User: One side chain stands out on the NifU C-terminal domain-containing protein of Peptoniphilus indolicus: its only tryptophan, a broad aromatic surface on a helix. I have a three-helix minibinder modelled against that site, and I want to learn which changes suit it.
Target sequence: MSDKDLNIRVEDFIKSKVEPIISSHGGKINIKSIEDGVVTIALAGNCSYCPSAQITTEEIVKSKVVEEFKGEIIDVRLYTDISDKMWEYAKTFLRHE
Starting binder: GLFKMAEFLMDFIFKMVMQLINEHRDTGEISREEARRDINRIFEIMGEFILDLVKDSKELRERFKEFLRNVAPSEPAARELIRRIEELQ

Backbone model:
């Protein structure tokens, strides 16, 4: 199987089989990348700025995708776009005054 | 303007909270207690800036209160900041 074929199959599965499960609450799944067996996703929709809802949804998506693509996909992670530089600065600030 | 700055700040705070939670969940680099302490620290440090940002707009006050309820519903510093925003009337 080519990497292109895997990407298409994962996208199709997520759109057809996973997104309907979460869309009853307004959730949408955007795939950011699929690399080294790890799917990186962004969740949009129902509860903006709700970490627990994002994590619960991530766990559902991970469970469905990893089981469907056993041997090909090993993990699903939420995408974060905070830069490493900004994050290192933020950590220093949080732990000093 | 102020609405754009408020949106940027809410998004940035959310990303920081998610990163702290993920550092605990995914790597174990920090304990749960350390993550909660850092999350509360965000709101302790930024409280005065947030209050100043929202002081003259009922819409921003309502949006920030809703954001705080969503981002950190059980964290004392977020609850205290909500109370202080309500006091601004």
């Amino acid at each position: 199987m080519s990497d292109k074929d895997l990407n298409i199959r994962v996208e199709d599965f997520i759109k057809s089989k996973v997104e309907p499960i979460i869309s009853s609450h307004g959730g949408k799944i955007n795939i950011k990348s699929i690399e080294d067996g790890v799917v990186t996703i962004a969740l949009a929709g129902n509860c903006s700025y709700c970490p627990s809802a994002q994590i619960t949804t991530e766990e559902i998506v991970k469970s469905k995708v990893v089981e469907e693509f056993k041997g090909e996909i090993i993990d699903v992670r939420l995408y974060t776009d905070i830069s490493d530089k900004m994050w290192e600065y933020a950590k220093t600030f949080l732990r000093h005054e | 303007g102020l609405f754009k700055m408020a949106e940027f700040l809410m998004d940035f705070i959310f990303k920081m909270v998610m990163q702290l939670i993920n550092e605990h969940r995914d790597t174990g680099e920090i304990s749960r207690e350390e993550a909660r302490r850092d999350i509360n620290r965000i709101f302790e440090i930024m409280g005065e800036f947030i209050l100043d940002l929202v002081k003259d707009s009922k819409e921003l006050r309502e949006r920030f209160k809703e954001f705080l309820r969503n981002v950190a519903p059980s964290e004392p510093a977020a609850r205290e900041l909500i109370r202080r925003i309500e006091e601004l009337q």
What does the binder put against that tryptophan?

Expert: In the model, the binder's first helix crosses it: Met16, Gln19, Leu20 and Glu23 all touch the target's Trp87. Further along, the binder's Phe14 meets the target's Tyr49, Pro51 and Gln54, while Arg25 pairs with the target's Glu58. The second helix reaches the target's Phe93, Leu94 and Arg95, and the third lies by Tyr49. The structures and binding effects here are all computed, not measured, and may be mistaken.

User: Take the starting design as the reference. On the third helix, what does F67M do?

Expert: This substitution is predicted to improve binding, so Met67 joins the reference. Phe67 rests against the target's Tyr49, and Met67 does the same, one greasy side chain replacing another. The other differences are elsewhere: the binder's Phe14 also reaches Cys50, and the Lys15 side chain hydrogen-bonds to the backbone of Asp81. Those added contacts may account for the gain, since the contact at 67 itself hardly differs.

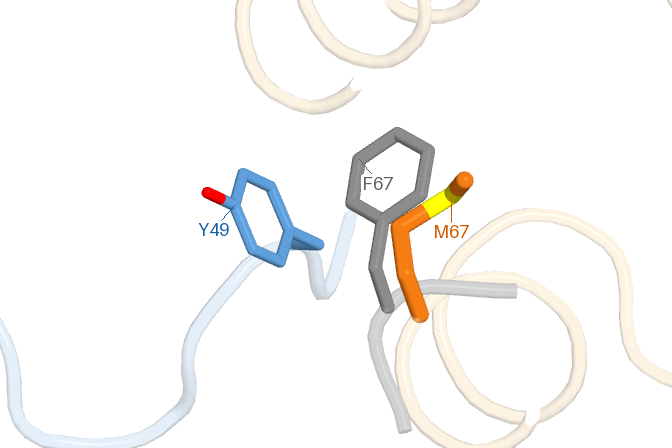
Close-up of F67M beside the target's Tyr49, with the old side chain in gray, the new one in orange and the target residue in blue. The close-ups each come from a single predicted structure, whose polar contacts are dashed; a bond that most other predictions lack is treated as absent in the text.

User: Now three together: K15R and V17Y on the first helix, and I42V on the second.

Expert: The triple mutant is a far poorer predicted binder, and the reference stays as it was. In the reference, Lys15 forms a salt bridge and a hydrogen bond with the target's Asp81, Val17 only grazes Pro51, and Ile42 sits against Leu94. The mutant has no reliable modelled placement, so its new contacts can't be read. Arg15 keeps the positive charge, so charge loss is not the problem; the much larger Tyr17 may not fit, but the three changes are not separated.

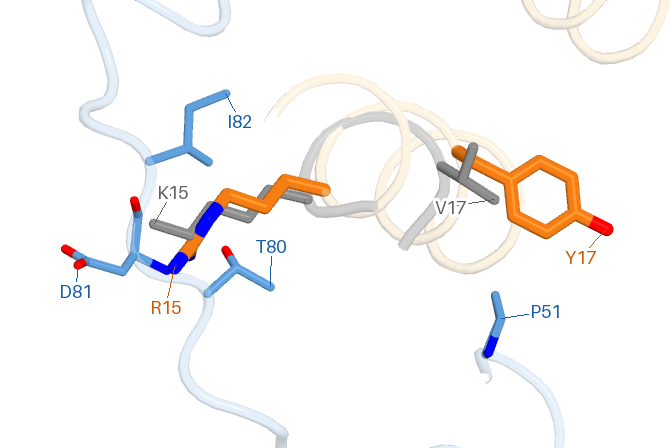
Close-up of K15R and V17Y, laid onto the earlier design's pose, near the target's Pro51, Thr80, Asp81 and Ile82.

User: And Q19P on the first helix with M67W and V71F on the third?

Expert: Together they are expected to reduce affinity greatly, and none is kept. Before the change, Gln19 hydrogen-bonds to the target's Thr80 and lies on Trp87, Met67 touches Tyr49, and Val71 shares a backbone-to-backbone hydrogen bond with Tyr49 while its side chain meets Pro51. The model gives no dependable arrangement for the mutant. Proline tends to break helices, which is a likely contributor, though the two bulkier aromatics could also matter.

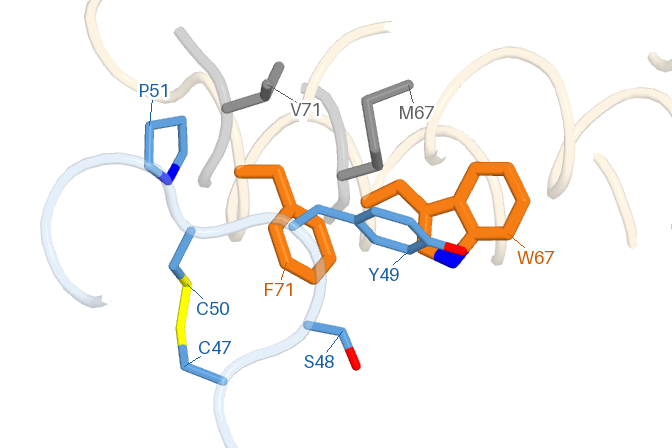
Close-up of M67W and V71F, laid onto the earlier design's pose, near the target's Cys47, Ser48, Tyr49, Cys50 and Pro51.

User: What about a single substitution on the first helix, R25N?

Expert: It is predicted to impair binding severely, so Arg25 remains. That arginine makes a salt bridge with the target's Glu58 and lies along Ile55, although it also sits near the like-charged Lys62. No trustworthy pose emerges for the mutant. Asparagine is shorter and carries no charge, so it cannot replace the salt bridge, and this is the probable reason.

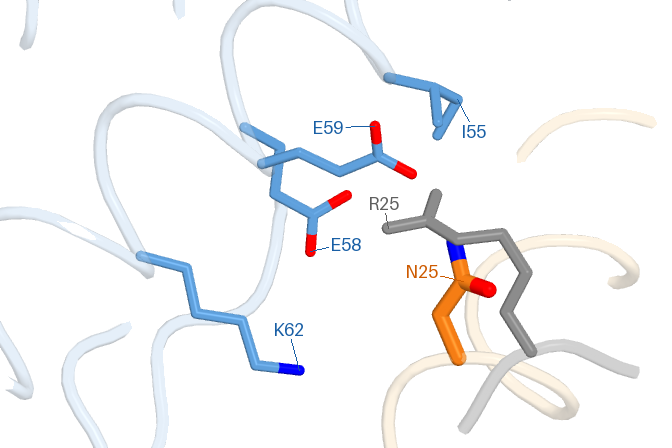
Close-up of R25N near the target's Ile55, Glu58, Glu59 and Lys62.

User: On the second helix, R41F?

Expert: This mutant is a poorer predicted binder, by a plain margin rather than a drastic one, and Arg41 stays. Arg41 lies against the target's Leu94; Phe41 covers both Leu94 and Phe93. So the local greasy contact grows while predicted binding falls. Elsewhere, the binder's Glu23 loses its salt bridge with the target's Lys91, which might be part of the cost, but the contacts do not fully explain the result.

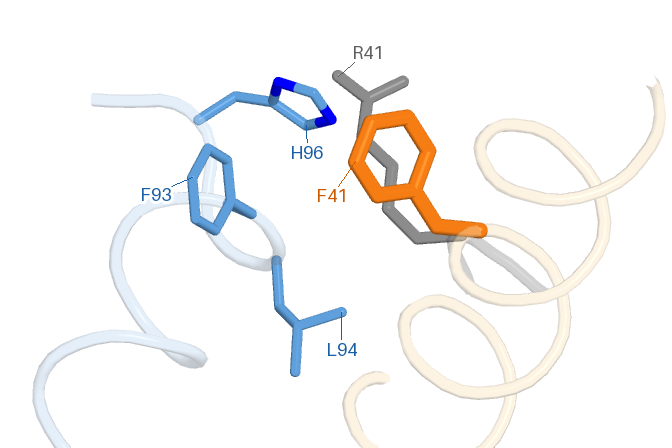
Close-up of R41F near the target's Phe93, Leu94 and His96.

User: Back to the first helix, with M10S, F12R and E23H at once.

Expert: The combination is expected to hurt badly, and the reference is unchanged. Met10 touches the target's Tyr49, and Phe12 fills in against Ile82 and Met86. Glu23 contacts and hydrogen-bonds to Trp87, and forms salt bridges with Lys91 and Arg95. The mutant's position on the target is too uncertain to list replacements for these contacts. Placing a charged arginine where Phe12 met two nonpolar side chains is a plausible cause, but not an isolated one.

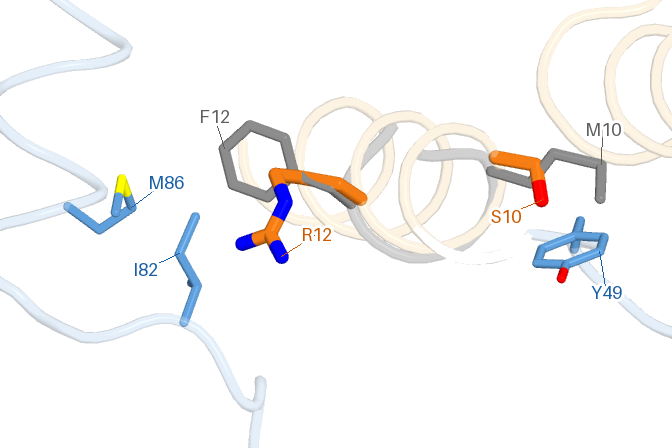
Close-up of M10S and F12R, laid onto the earlier design's pose, near the target's Tyr49, Ile82 and Met86.

User: Another set: D11E and F12H on the first helix, I42F on the second.

Expert: Predicted binding is much weaker for this mutant, and all three substitutions are dropped. Asp11 makes only slight contact with the target's Tyr49, Phe12 lies on Ile82 and Met86, and Ile42 lies on Leu94. Again the modelled pose cannot be relied on. Histidine is more polar than phenylalanine, so it may suit the greasy Ile82 and Met86 less well, but the shares of Glu11 and Phe42 remain unknown.

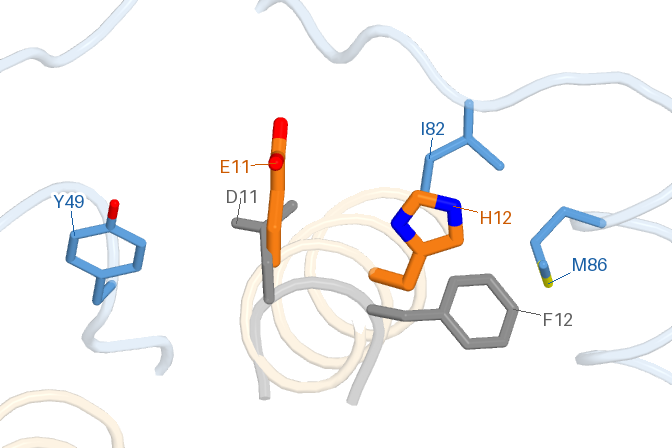
Close-up of D11E and F12H near the target's Tyr49, Ile82 and Met86.

User: F14S, alone, on the first helix?

Expert: F14S is predicted to impair binding by a large margin, and Phe14 is retained. The phenylalanine spreads over the target's Tyr49, Cys50 and Pro51. The mutant lacks a pose firm enough to show what Ser14 does. Serine is small and polar, so it probably leaves much of that surface uncovered. Here there is only one change to hold responsible.

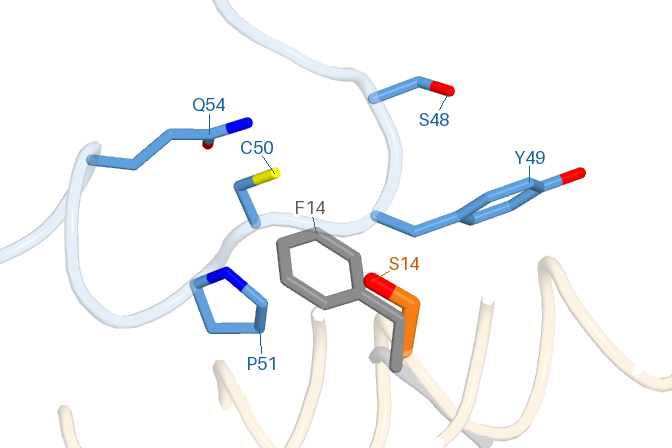
Close-up of F14S near the target's Ser48, Tyr49, Cys50, Pro51 and Gln54.

User: Then I21Q with D26E, both on the first helix.

Expert: The pair is a far poorer predicted binder, so Ile21 and Asp26 stay. Ile21 lies against the target's Ile55, while Asp26 sits near Glu58, an unhelpful pairing of like charges. Glu26 would keep that negative charge, and Gln21 swaps a greasy side chain for a polar one. Either could contribute; with no confident placement of the mutant, the model cannot say which does.

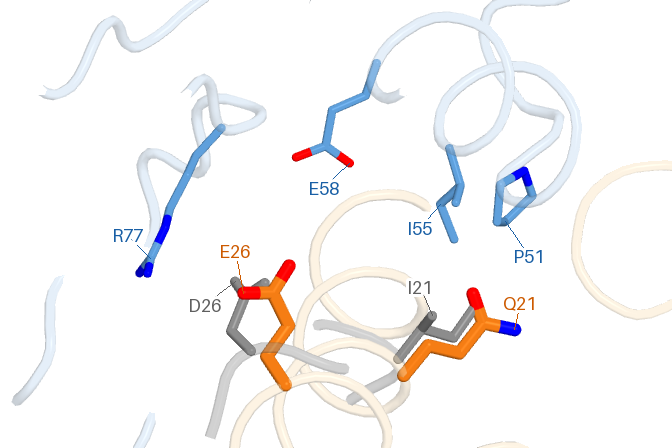
Close-up of I21Q and D26E near the target's Pro51, Ile55, Glu58 and Arg77.

User: What of D11E again, now with N22L, also on the first helix?

Expert: This double mutant is predicted to improve binding greatly, and both Glu11 and Leu22 enter the reference. Glu11 grazes the target's Tyr49 much as Asp11 did. Asn22 made only light contact with Glu58 and Thr80, whereas Leu22 lies firmly against Leu78. Some contacts disappear, including the binder's Ile21 on Ile55 and Glu23's salt bridge with Lys91. The new greasy pairing with Leu78 is the likeliest source of the gain, although the two substitutions were not tested apart.

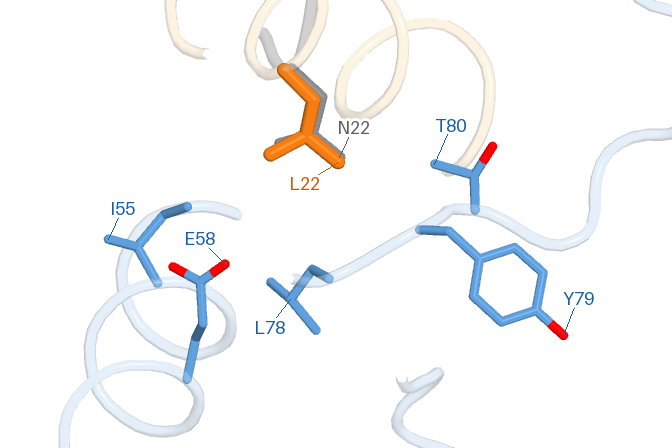
Close-up of N22L near the target's Ile55, Glu58, Leu78, Tyr79 and Thr80.

User: With that reference, what happens on returning the third helix to phenylalanine, M67F?

Expert: Predicted binding is essentially unchanged, and the reference keeps Met67. Both side chains rest on the target's Tyr49. The binder's Asn70 loses its own contact with Tyr49, without a visible predicted penalty. Both residues are sizeable and nonpolar, which may be why they are nearly interchangeable here.

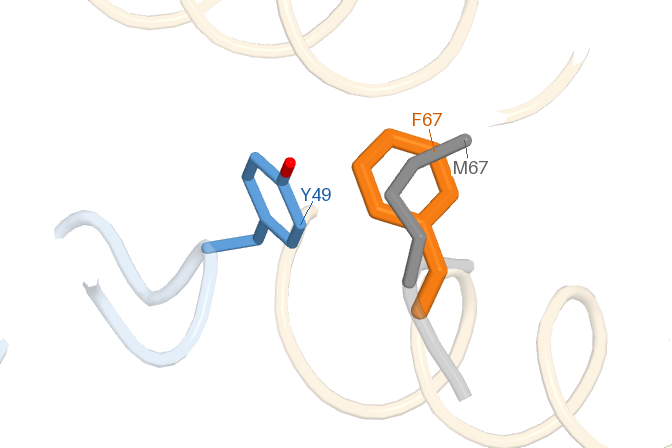
Close-up of M67F beside the target's Tyr49.

User: R25Y on the first helix, together with R41I on the second?

Expert: The mutant is expected to bind far less well, and both arginines stay. Arg25 holds its salt bridge with the target's Glu58; Arg41 touches Leu94 and hydrogen-bonds to His96. The modelled complex is too uncertain to show new contacts. Neither tyrosine nor isoleucine carries a positive charge, so losing the Glu58 salt bridge is a reasonable suspect, with an unknown contribution from position 41.

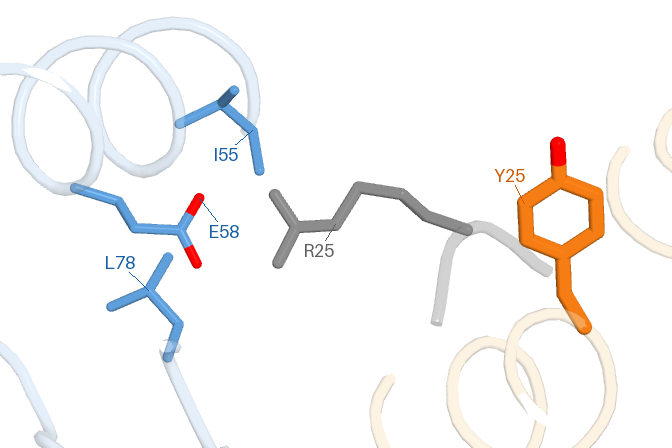
Close-up of R25Y, laid onto the earlier design's pose, near the target's Ile55, Glu58 and Leu78.

User: Next, V17T on the first helix and D38T on the second.

Expert: This pair is predicted to impair binding strongly; neither change is adopted. Thr17 grazes the target's Pro51 just as Val17 did. Asp38 had a salt bridge with Arg95, while Thr38 instead touches Phe93 and Leu94. Around them, the binder's Phe12 loses Ile82, Glu23 loses its hydrogen bond to Trp87, and Arg41 loses Leu94. The contacts do not reveal which substitution sets off these losses.

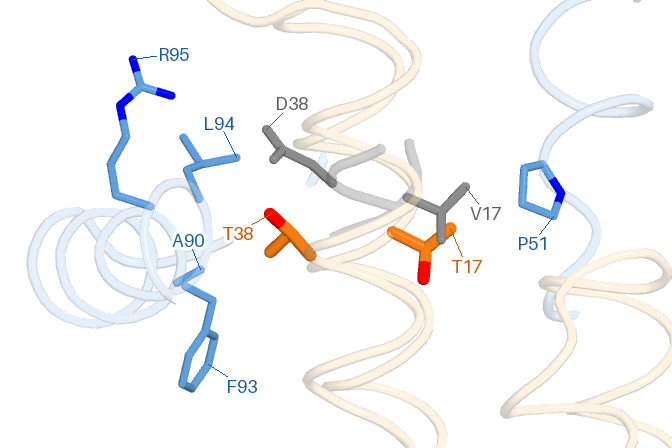
Close-up of V17T and D38T near the target's Pro51, Ala90, Phe93, Leu94 and Arg95.

User: How about L22Q on the first helix with I30V in the loop after it?

Expert: A far poorer predicted binder results, and the reference holds. Leu22 sits squarely on the target's Leu78; Gln22 only brushes Glu58, Leu78 and Thr80. Residue 30 grazes Arg95 before and after. The binder's Phe14 also loses Gln54. Polar glutamine is probably a weaker partner for Leu78, which agrees with the earlier gain from leucine, though I30V came along too.

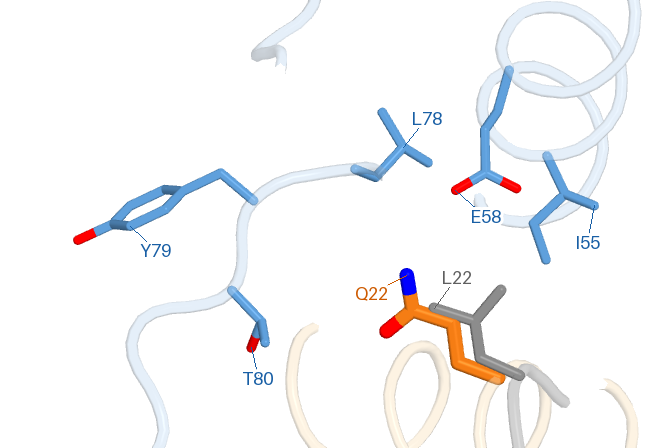
Close-up of L22Q near the target's Ile55, Glu58, Leu78, Tyr79 and Thr80.

User: Three more: I45E on the second helix, M67F on the third, and S74D in a loop.

Expert: Predicted binding stays about level, and the reference is kept. Ile45 touches the target's Phe93 and Leu94; Glu45 retains only Phe93. Phe67 still meets Tyr49, and residue 74 has no lasting contact with the target either way. The binder's Glu23 leaves Trp87 and Asp38 loses its salt bridge with Arg95, while Phe12 gains Ala90 and Met16 gains Phe93. These gains and losses may roughly cancel.

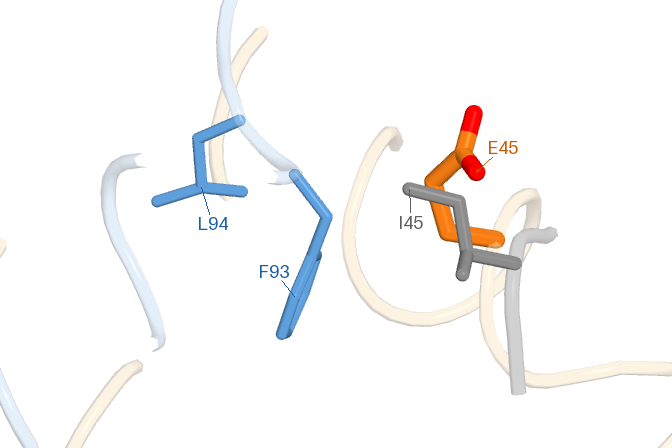
Close-up of I45E near the target's Phe93 and Leu94.

User: D38Y and R41M on the second helix, plus M67V on the third?

Expert: The prediction is a large loss of affinity, so none is carried forward. Tyr38 touches the target's Leu94 but gives up the salt bridge Asp38 made with Arg95. Met41 keeps Leu94 but loses Arg41's hydrogen bond to His96. Val67 still meets Tyr49, though the binder's Asn70 no longer does. Trading charged side chains for uncharged ones may cost more than the greasy contact returns, but the blame cannot be divided.

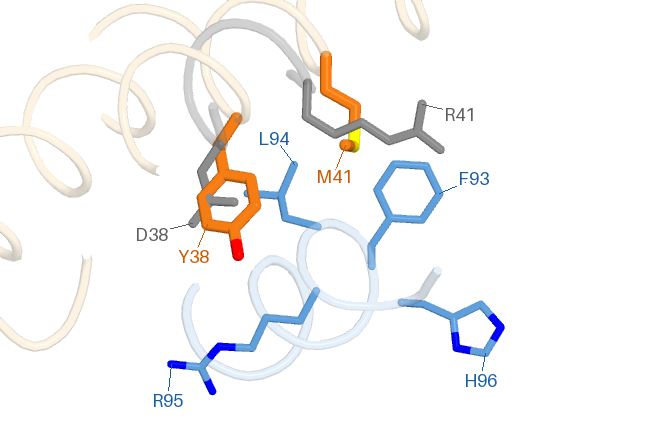
Close-up of D38Y and R41M near the target's Phe93, Leu94, Arg95 and His96.

User: And D26Y on the first helix, I45F on the second and M67F on the third?

Expert: The triple mutant is a better predicted binder, and Tyr26, Phe45 and Phe67 all join the reference. Asp26 barely reached the target's Arg77. Tyr26 touches Glu58, Arg77 and Leu78, and its side chain hydrogen-bonds to Glu58 and to the backbone of Leu78. Phe45 keeps Phe93 but not Leu94, and Phe67 stays on Tyr49. Tyrosine's mix of aromatic surface and polar hydroxyl may suit this spot. M67F alone made little difference earlier, but D26Y and I45F are not separated.

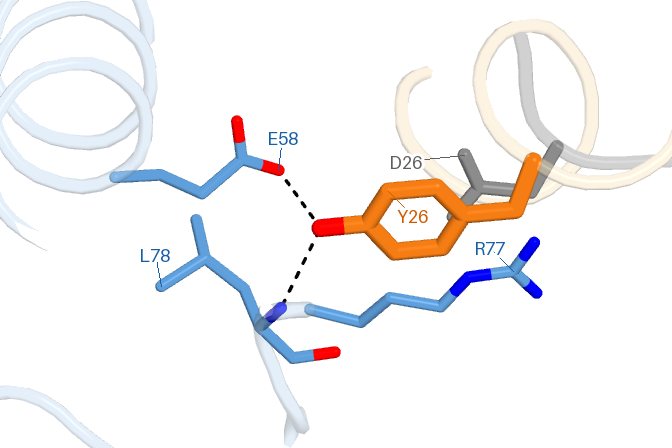
Close-up of D26Y near the target's Glu58, Arg77 and Leu78.

User: On this newest reference, K15M, M18I and Q19N, all on the first helix?

Expert: They are expected to hurt binding severely, and the reference stands. Lys15 touches the target's Asp81 and Ile82, but Met15 keeps only Ile82. Ile18 retains Pro51 and Gln54 and adds Thr80; Asn19 still hydrogen-bonds to Thr80 and touches Trp87. Losing a positive charge beside Asp81 may matter, but with most contacts preserved, the size of the drop is not well explained.

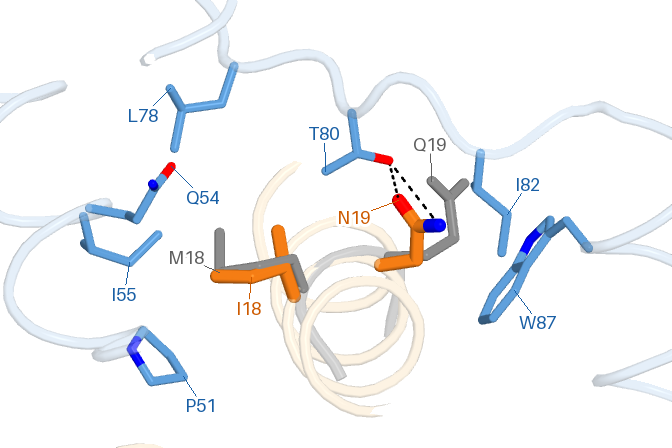
Close-up of M18I and Q19N near the target's Pro51, Gln54, Ile55, Leu78, Thr80, Ile82 and Trp87.

User: Which design is the overall best, and how does it compare with the start?

Expert: It is the reference that contains Glu11, Leu22, Tyr26 and Phe45, with position 67 back to its original phenylalanine. It is predicted to bind far better than the starting design, and its modelled interface is a confident one.
Best design: GLFKMAEFLMEFIFKMVMQLILEHRYTGEISREEARRDINRIFEFMGEFILDLVKDSKELRERFKEFLRNVAPSEPAARELIRRIEELQ

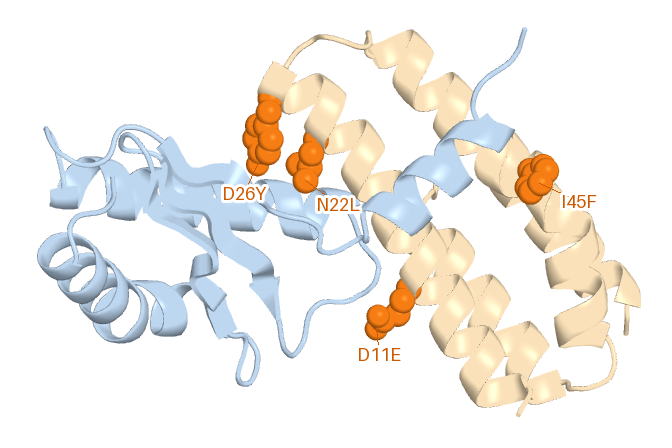
The whole final complex, with the target in pale blue, the binder in pale orange and the side chains that differ from the start as orange spheres.

User: So what does this target want from a binder?

Expert: The predictions favor a first helix that carries most of the interface. Its clearest need is a large aromatic at 14, over the target's Tyr49, Cys50, Pro51 and Gln54: serine alone was predicted to be very costly. Arginine at 25 is nearly as clear, facing Glu58 and Glu59, since asparagine alone fared badly and tyrosine did so in company.

Nonpolar side chains also look favored at 12, against Ile82 and Met86, and at 22, against Leu78. Polar or charged replacements there went with large predicted losses, though always alongside other changes. Tyrosine at 26 appears promising for Glu58, Arg77 and Leu78, with the same caution. Lysine at 15 is best left beside Asp81; even arginine failed there, in a combination.

On the second helix, arginine at 41 is worth keeping near Leu94: phenylalanine alone was predicted to be worse, and isoleucine and methionine appeared only in poor combinations. Aspartate at 38 is also the safer choice, although its salt bridge with Arg95 is not essential, being absent from the best design. Position 45 is more forgiving: phenylalanine sits in the best design, and glutamate came through in a neutral one.

On the third helix, position 67 accepts phenylalanine or methionine against Tyr49, while tryptophan and valine were seen only in poor combinations. The predictions advise against proline within the first helix, polar side chains on the greasy patches, and giving up the charges that face Glu58. A larger contact alone is no guarantee, as R41F shows.